# Mutating a minibinder against an elongation factor Tu-type domain

The target was an elongation factor Tu-type domain-containing protein from Candidatus Woesearchaeota archaeon.

Target sequence: MQKLDQKKKNEVKIFNHDVIYKIAEEYEEWYKKEKSNLQSEDLKNIARPCKIYLMPGYIFRQSHPAVVGVEVLGGILKPRMRLMKDGKEITEVKGIQEQGKNIGEAAKGKEIAVSLLNVIVGRQINSGDILYSSINEEEFRKLKKLKNYLSNGEIQIMKEIAELKRKENPVWGI

Starting binder sequence: ETIEHTHEKLGVRLRTILRPVRDAQGRPRTQFFIFLRPLTENRYVLVKRGVIKEPELVYGFMFSVLKEVERAQ

Modelled complex:
Amino acid sequence: MQKLDQKKKNEVKIFNHDVIYKIAEEYEEWYKKEKSNLQSEDLKNIARPCKIYLMPGYIFRQSHPAVVGVEVLGGILKPRMRLMKDGKEITEVKGIQEQGKNIGEAAKGKEIAVSLLNVIVGRQINSGDILYSSINEEEFRKLKKLKNYLSNGEIQIMKEIAELKRKENPVWGI
Amino acid sequence: ETIEHTHEKLGVRLRTILRPVRDAQGRPRTQFFIFLRPLTENRYVLVKRGVIKEPELVYGFMFSVLKEVERAQ
């Protein structure tokens, strides 16, 4: 049967229960999806937590750019990622190479050649060093709000970064 | 161009030679040759060669060669 008089729609209409309920349901589904999409987009613009180890014996070029073998200990290493040593930003990844190709990322456990900008092996970095993605305080707070989208390894790296930063500022990132 | 690399723990030295070349379409490329020498010996042996789009890409092959040496030990 037709849902009550359609001519009254423009002035006064007795609402069809199924239509009103469906409209509210569709709005809630849209809202949930839009909120999830916005949070996902926020992550695309934030430096993700990453930790790498400079492998001893794998210094191929000391500078311009420095080229070294690294192991990714956690997170995902990507080109253009900024890296810090002891809480201080010192370099940026120029490229990641695997078997003669530039690759777009390297995940935990990967061992590959990495080129690093504006750094000299023997001065700012050395074999055996641990480097972290360079995350400033604002970015760190944003990542904390988005914890549900981070891996356990990324969350652990955030804790390590905060520990390093809090040596000089005990309330850093809070 | 020649790149020298010594890996003390593995006991080897790499000598990589890079030469500019052109592909069949005339595009510039880099030809490379990676030679390996155990530090206890005086001779280099060719262990890898190829052609890459630019010289920077050779470091990935150098890394791979050293990992192969590591696995063989």
């Amino acid at each position: 049967m037709q849902k009550l008089d359609q001519k009254k729609k423009n002035e006064v209409k007795i609402f069809n229960h199924d239509v009103i309920y469906k409209i509210a349901e569709e709005y809630e589904e849209w809202y949930k999806k839009e909120k999830s999409n916005l949070q996902s987009e926020d992550l695309k613009n934030i430096a993700r937590p990453c930790k790498i180890y400079l492998m001893p014996g794998y210094i191929f070029r000391q500078s311009h750019p420095a080229v070294v073998g690294v192991e990714v200990l956690g997170g995902i290493l990507k080109p253009r990622m900024r890296l810090m040593k002891d809480g201080k930003e010192i370099t940026e990844v120029k490229g990641i190479q695997e078997q003669g190709k530039n690759i777009g990322e390297a995940a935990k456990g990967k061992e590959i050649a990495v080129s690093l900008l504006n750094v000299i092996v023997g001065r700012q970095i050395n074999s055996g060093d641990i480097l972290y993605s360079s995350i400033n305080e604002e970015e760190f707070r944003k990542l904390k709000k988005l914890k549900n989208y981070l891996s356990n390894g990324e969350i652990q790296i955030m804790k390590e970064i905060a520990e390093l930063k809090r040596k000089e500022n005990p309330v850093w990132g809070i | 161009e020649t790149i020298e690399h010594t890996h003390e723990k593995l006991g080897v030295r790499l000598r990589t030679i890079l030469r500019p070349v052109r592909d069949a379409q005339g595009r510039p490329r880099t030809q490379f040759f990676i030679f390996l020498r155990p530090l206890t010996e005086n001779r280099y042996v060719l262990v890898k060669r190829g052609v890459i789009k630019e010289p920077e890409l050779v470091y990935g092959f150098m890394f791979s060669v050293l990992k192969e040496v590591e696995r063989a030990q």

Every structure and binding outcome here was computed, and none was measured.

## 1. Y59T

The first candidate modeled was Y59T, and it appeared to impair binding severely. On the binder's helix, Y59 had rested against target F60, R61 and V67. The shorter threonine no longer reached R61. Binder E56 also lost its salt bridge to target K94, and both E56 and G60 lost backbone hydrogen bonds to target Q97. The large ring may have helped seat the helix, and the starting design remained the incumbent.

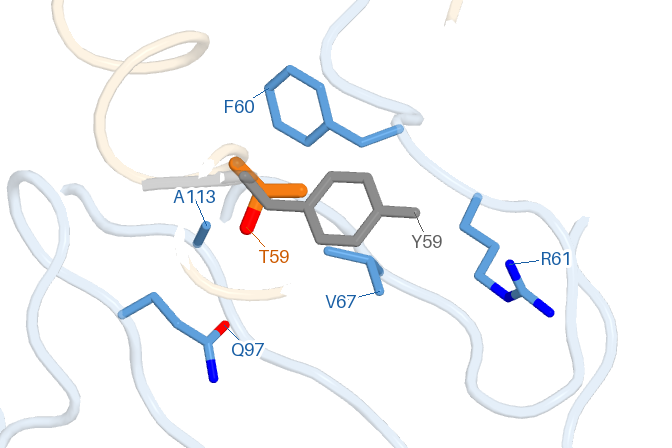
Y59T, with the old side chain in gray, the new one in orange, and target residues including F60, R61 and V67 in blue. Dashes in these pictures mark polar contacts in a single prediction; the discussion ignores those that don't recur across predictions.

## 2. L57M

The predicted outcome of L57M was a loss of binding. Near the start of the helix, leucine had packed against target G100 and K101, whereas methionine only grazed target Q97, G100 and N102. A flexible, unbranched chain probably fitted this loop less snugly, and leucine stayed.

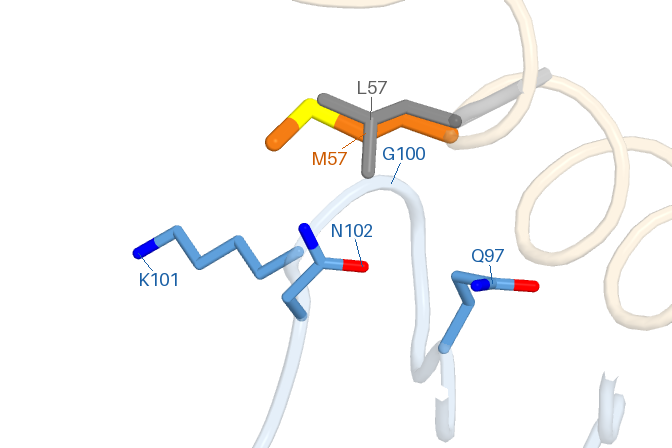
L57M beside target Q97, G100, K101 and N102.

## 3. E56N+K67L

Computed for E56N+K67L: much weaker binding. Binder E56 and K67 had formed salt bridges with target K94 and E111, respectively, and the mutations removed both charges. The candidate could not be placed reliably on the target, so its contacts were unknown. Neither mutation could be blamed alone, and both were dropped.

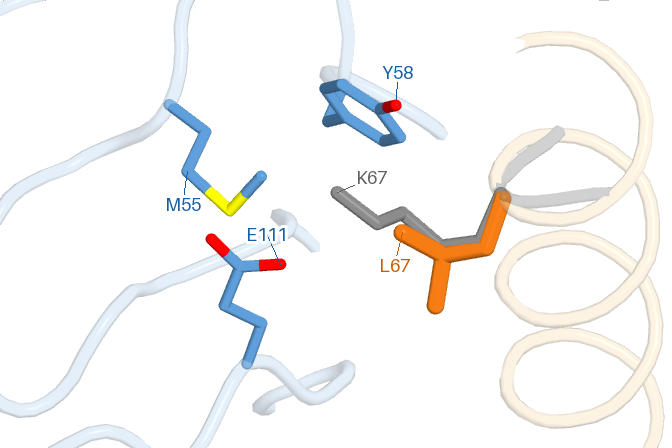
K67L, laid onto the earlier design's pose, near target M55, Y58 and E111.

## 4. H5T

Swapped into the incumbent, H5T boosted predicted binding. On the binder's first strand, histidine had hydrogen-bonded to the backbone of target G57 and I59 and lain against Y58, I59 and F60. Threonine kept only the F60 contact.

Elsewhere, binder H7 gained a hydrogen bond to the backbone of target P56, and binder E70 gained one to target Y58, while binder E56 and G60 lost their backbone bonds to target Q97. A smaller side chain well suited to strands may have let the binder settle differently against the target's loop. This candidate became the incumbent.

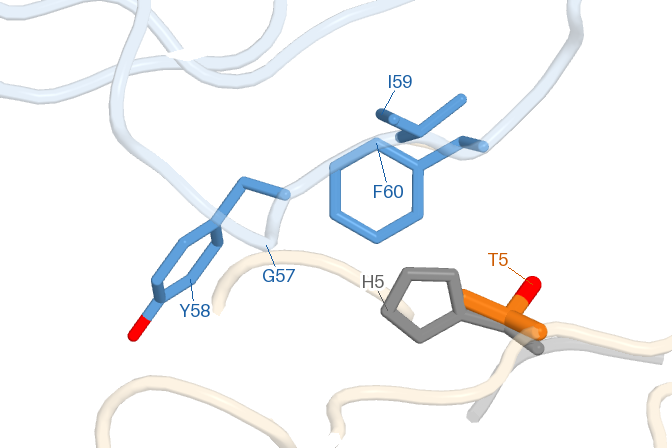
H5T beside target G57, Y58, I59 and F60.

## 5. G60S

Modeling G60S suggested enhanced binding. The incumbent's glycine, on the helix, had only brushed the target around Q97 to G100. Serine packed against target Q97 and E98, bonded to Q97 through its own backbone, and hydrogen-bonded to the backbone of target G100. Binder E56 and Y59 also gained backbone bonds to Q97. A small hydroxyl group seemed to suit this close approach, and S60 joined T5 in the incumbent.

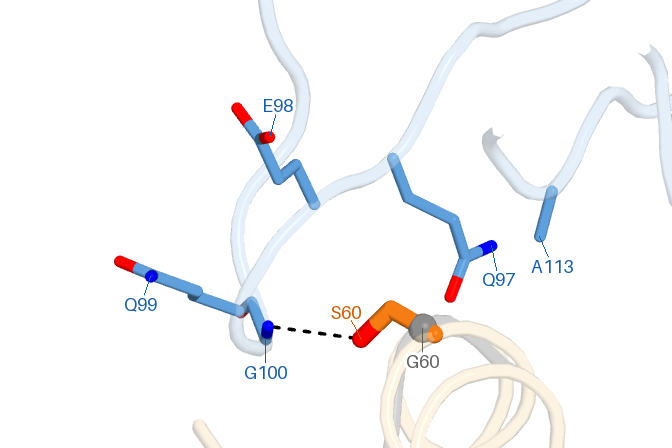
G60S beside target Q97, E98, Q99, G100 and A113.

## 6. L57Y+S60L

The expected outcome of L57Y+S60L was a large loss of binding. Both binder positions had faced the target's Q97 to N102 stretch, and both grew bulkier, with position 60 also losing its hydroxyl. Crowding was plausible, but the model gave no trustworthy arrangement in which to check it. The pair was discarded.

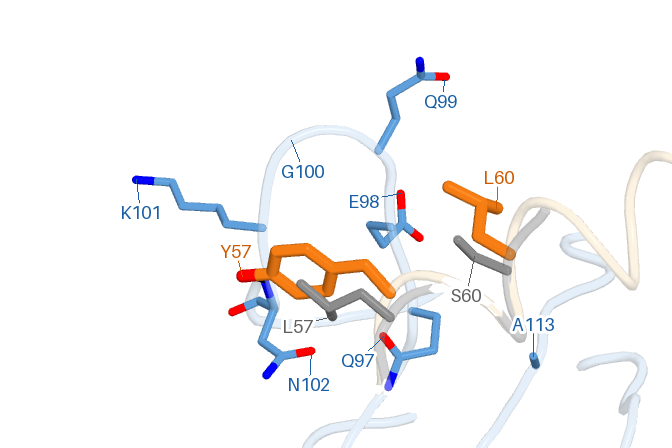
L57Y+S60L near target Q97 to N102 and A113.

## 7. F63Y

Computed for F63Y: far weaker binding. Midway along the helix, phenylalanine had packed against target M55, Y58, F60, G69, E111 and I112. Tyrosine kept all these neighbors and added a hydrogen bond to E111, so the contacts did not explain the result. Burying a hydroxyl in a largely nonpolar site may have cost more than the bond returned. The incumbent was unchanged.

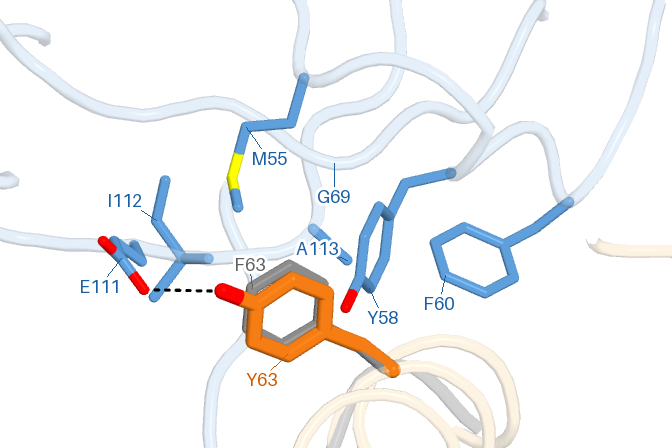
F63Y among target M55, Y58, F60, G69, E111 and I112.

## 8. H7Q+E70K

Introduced into the incumbent, H7Q+E70K sharply impaired predicted binding. On the strand, H7 had bonded to the backbone of target P56 and packed against G57 and Y58; glutamine bonded to the backbone of target I59 instead. Near the helix's end, lysine lost E70's hydrogen bond to target Y58 and hardly met that residue. Either loss could have mattered, and neither mutation was kept.

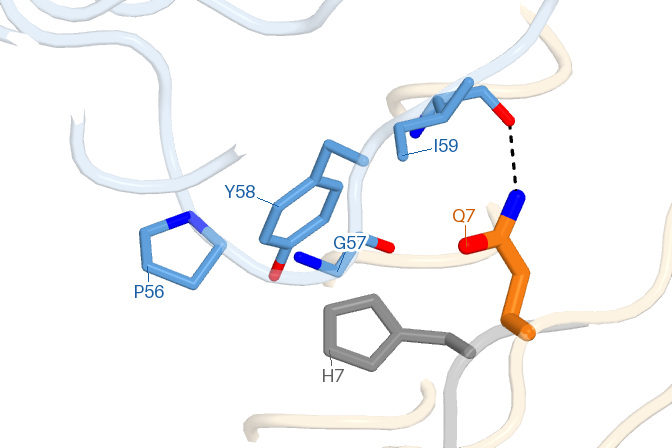
H7Q beside target P56, G57, Y58 and I59.

## 9. T5V+F63L

The next candidate modeled was T5V+F63L, and it appeared to enhance binding. Valine, shaped like threonine but nonpolar, kept the contact with target F60. Leucine at binder position 63 retained target Y58, F60 and I112, gave up M55, G69 and E111, and reached A113. Binder L57 gained contact with target N102, while binder Y59 lost target R61.

Aliphatic side chains may have fitted well around the target's aromatic rings, though the credit could not be divided. Both mutations entered the incumbent, alongside S60.

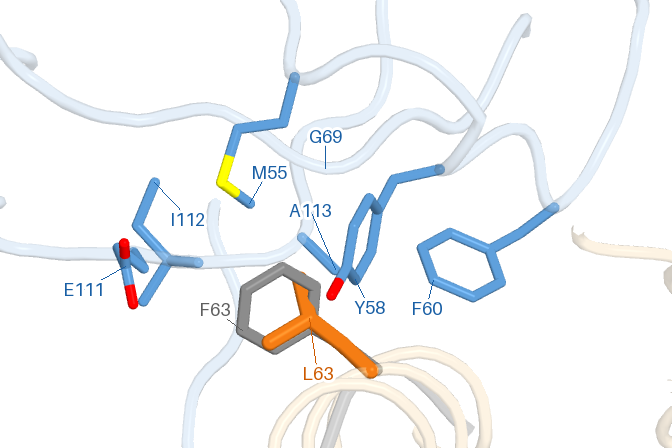
F63L among target residues including Y58, F60, I112 and A113.

## 10. S60E

The predicted outcome of S60E was a steep loss of binding. Glutamate still packed against target Q97 and E98, but bonded to the backbone of Q99 rather than G100. Backbone bonds from binder positions 59 and 60 to Q97 disappeared, as did packing of binder F61 on target Q99 and binder L63 on target A113. The longer side chain probably crowded the site, and its charge may have repelled E98. Serine stayed.

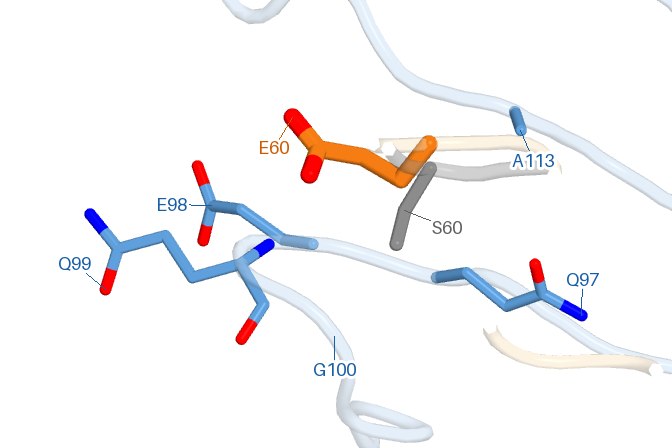
S60E beside target Q97, E98, Q99, G100 and A113.

## 11. H7L

Computed for H7L: much weaker binding. Leucine preserved the packing against target G57 and Y58 but could not replace histidine's hydrogen bond to the P56 backbone. Binder Y59 also lost its backbone bond to target Q97. Glutamine had missed P56 too, suggesting that this particular bond helped anchor the strand. H7 was retained.

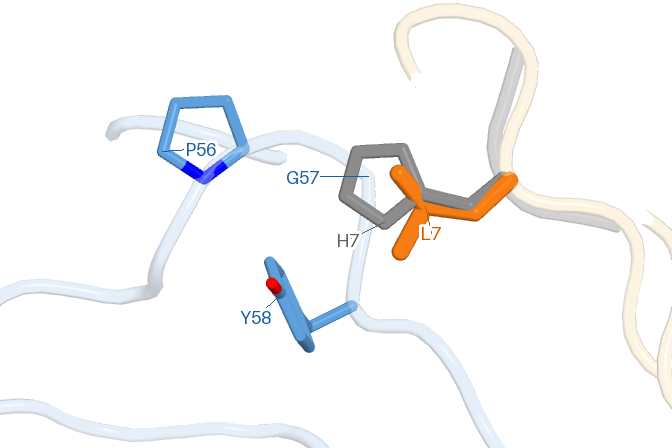
H7L beside target P56, G57 and Y58.

## 12. E56Q+L57V

Placed in the incumbent, E56Q+L57V impaired predicted binding. Glutamine packed against target Q97 without E56's backbone bond, and valine touched target Q97, G100 and K101 but no longer N102. Binder Y59 and S60 lost their backbone bonds to Q97 as well. New contacts, including a hydrogen bond from binder E54 to target N102, apparently did not compensate. The pair was set aside.

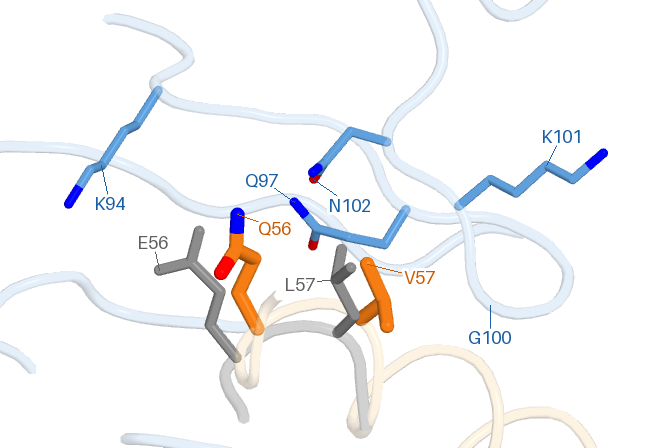
E56Q+L57V near target K94, Q97, G100, K101 and N102.

## 13. L66F+E70R

When L66F+E70R was modeled, it appeared to leave binding about the same. On the helix, phenylalanine packed against target Y58 and F60, as leucine had. Arginine kept the hydrogen bond to Y58 and formed a salt bridge with target E111, while binder K67 lost its own bridge to E111 and its Y58 contact. One salt bridge seemed simply to replace another, and the incumbent stood.

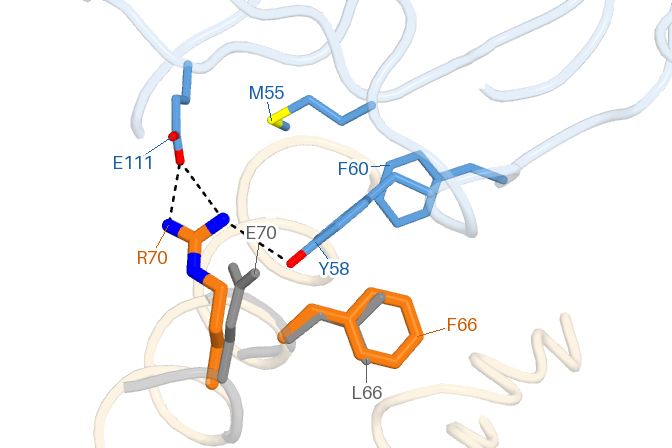
L66F+E70R beside target M55, Y58, F60 and E111.

## 14. L57F

The computed outcome of L57F was a large loss of binding. Phenylalanine kept leucine's contacts with target G100, K101 and N102 and added Q97. However, binder E56, Y59 and S60 all lost their backbone bonds to Q97. The ring may have nudged the helix out of position, and it was not adopted.

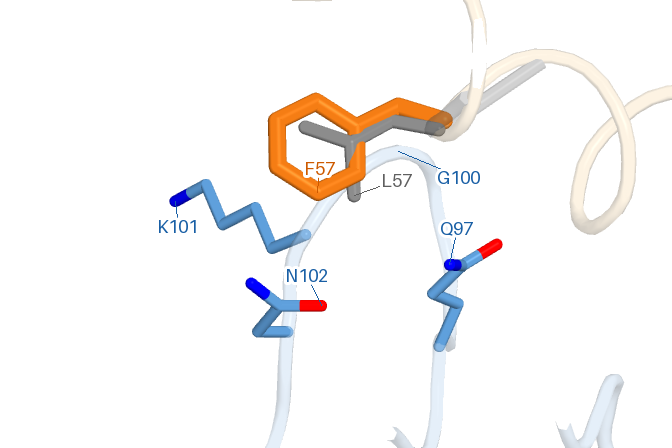
L57F beside target Q97, G100, K101 and N102.

## 15. T6L

Computed for T6L: essentially unaltered binding. Although it lay between binder V5 and H7, this strand position only skimmed target G57 with either side chain. Neighbors on a strand point in opposite directions, which probably explained the tolerance. The incumbent kept T6.

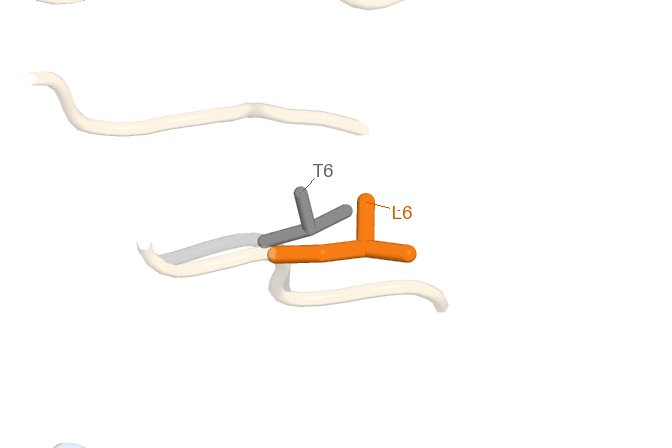
T6L, with no target residue close enough to be drawn.

## 16. L57F+E70L

Swapped into the incumbent, L57F+E70L greatly impaired predicted binding. Phenylalanine again added target Q97 to its contacts, while binder Y59 lost its backbone bond there. Leucine at position 70 could not hydrogen-bond to target Y58, and binder K67 lost contact with that residue too. L57F alone had fared similarly, so the effect of E70L remained unclear. Neither was carried forward.

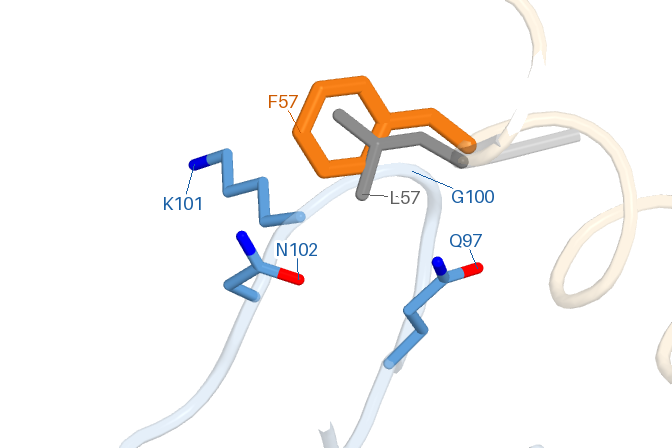
L57F from this candidate, beside target Q97, G100, K101 and N102.

## 17. L57H

In the model, L57H appeared to impair binding severely. Histidine packed against target G100 and K101 and hydrogen-bonded to the G100 backbone, but lost leucine's N102 contact. As with L57F alone, binder E56, Y59 and S60 lost their backbone bonds to target Q97. Shape seemed to matter more here than an added hydrogen bond, and leucine remained.

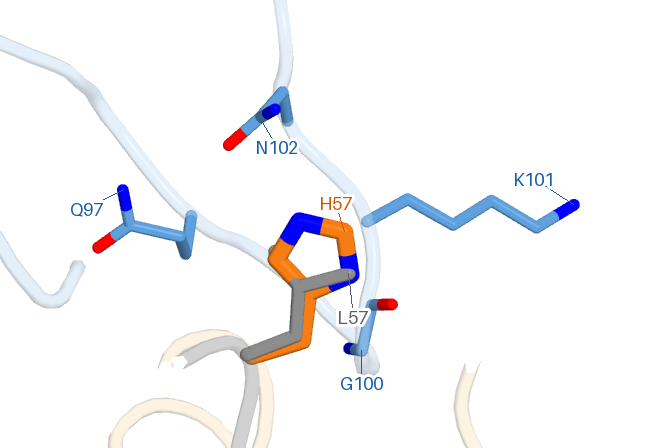
L57H beside target Q97, G100, K101 and N102.

## What the predictions favored

The best design was candidate 9, which differed from the start by H5V+G60S+F63L. It was predicted to bind far better than the starting design, with a confidently modeled interface.

Final binder sequence: ETIEVTHEKLGVRLRTILRPVRDAQGRPRTQFFIFLRPLTENRYVLVKRGVIKEPELVYSFMLSVLKEVERAQ

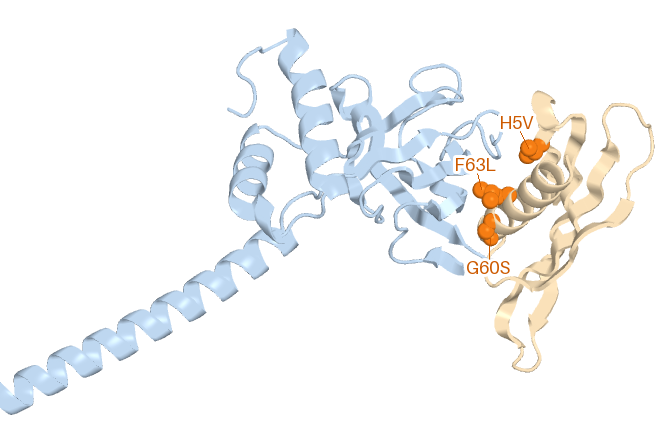
The final complex, with the target in pale blue, the binder in pale orange and the side chains that differ from the start as orange spheres.

Around target Y58 and F60, the predictions favored nonpolar packing from binder V5, Y59, M62, L63 and L66. They preferred a small, branched residue at position 5, tyrosine over threonine at 59, and no tyrosine at 63. Polar contacts bordered this patch: binder H7 bonded to the target P56 backbone, E70 bonded to target Y58, and K67 paired with target E111.

Along target Q97 to N102, they favored leucine at binder position 57 and a small, polar serine at 60, with binder F61 packed against target Q99 and G100 and the helix backbone bonded to Q97. Rings at 57, larger side chains at 60, replacing H7, and removing the E56 and K67 charges together all accompanied large predicted losses, and were the changes to avoid.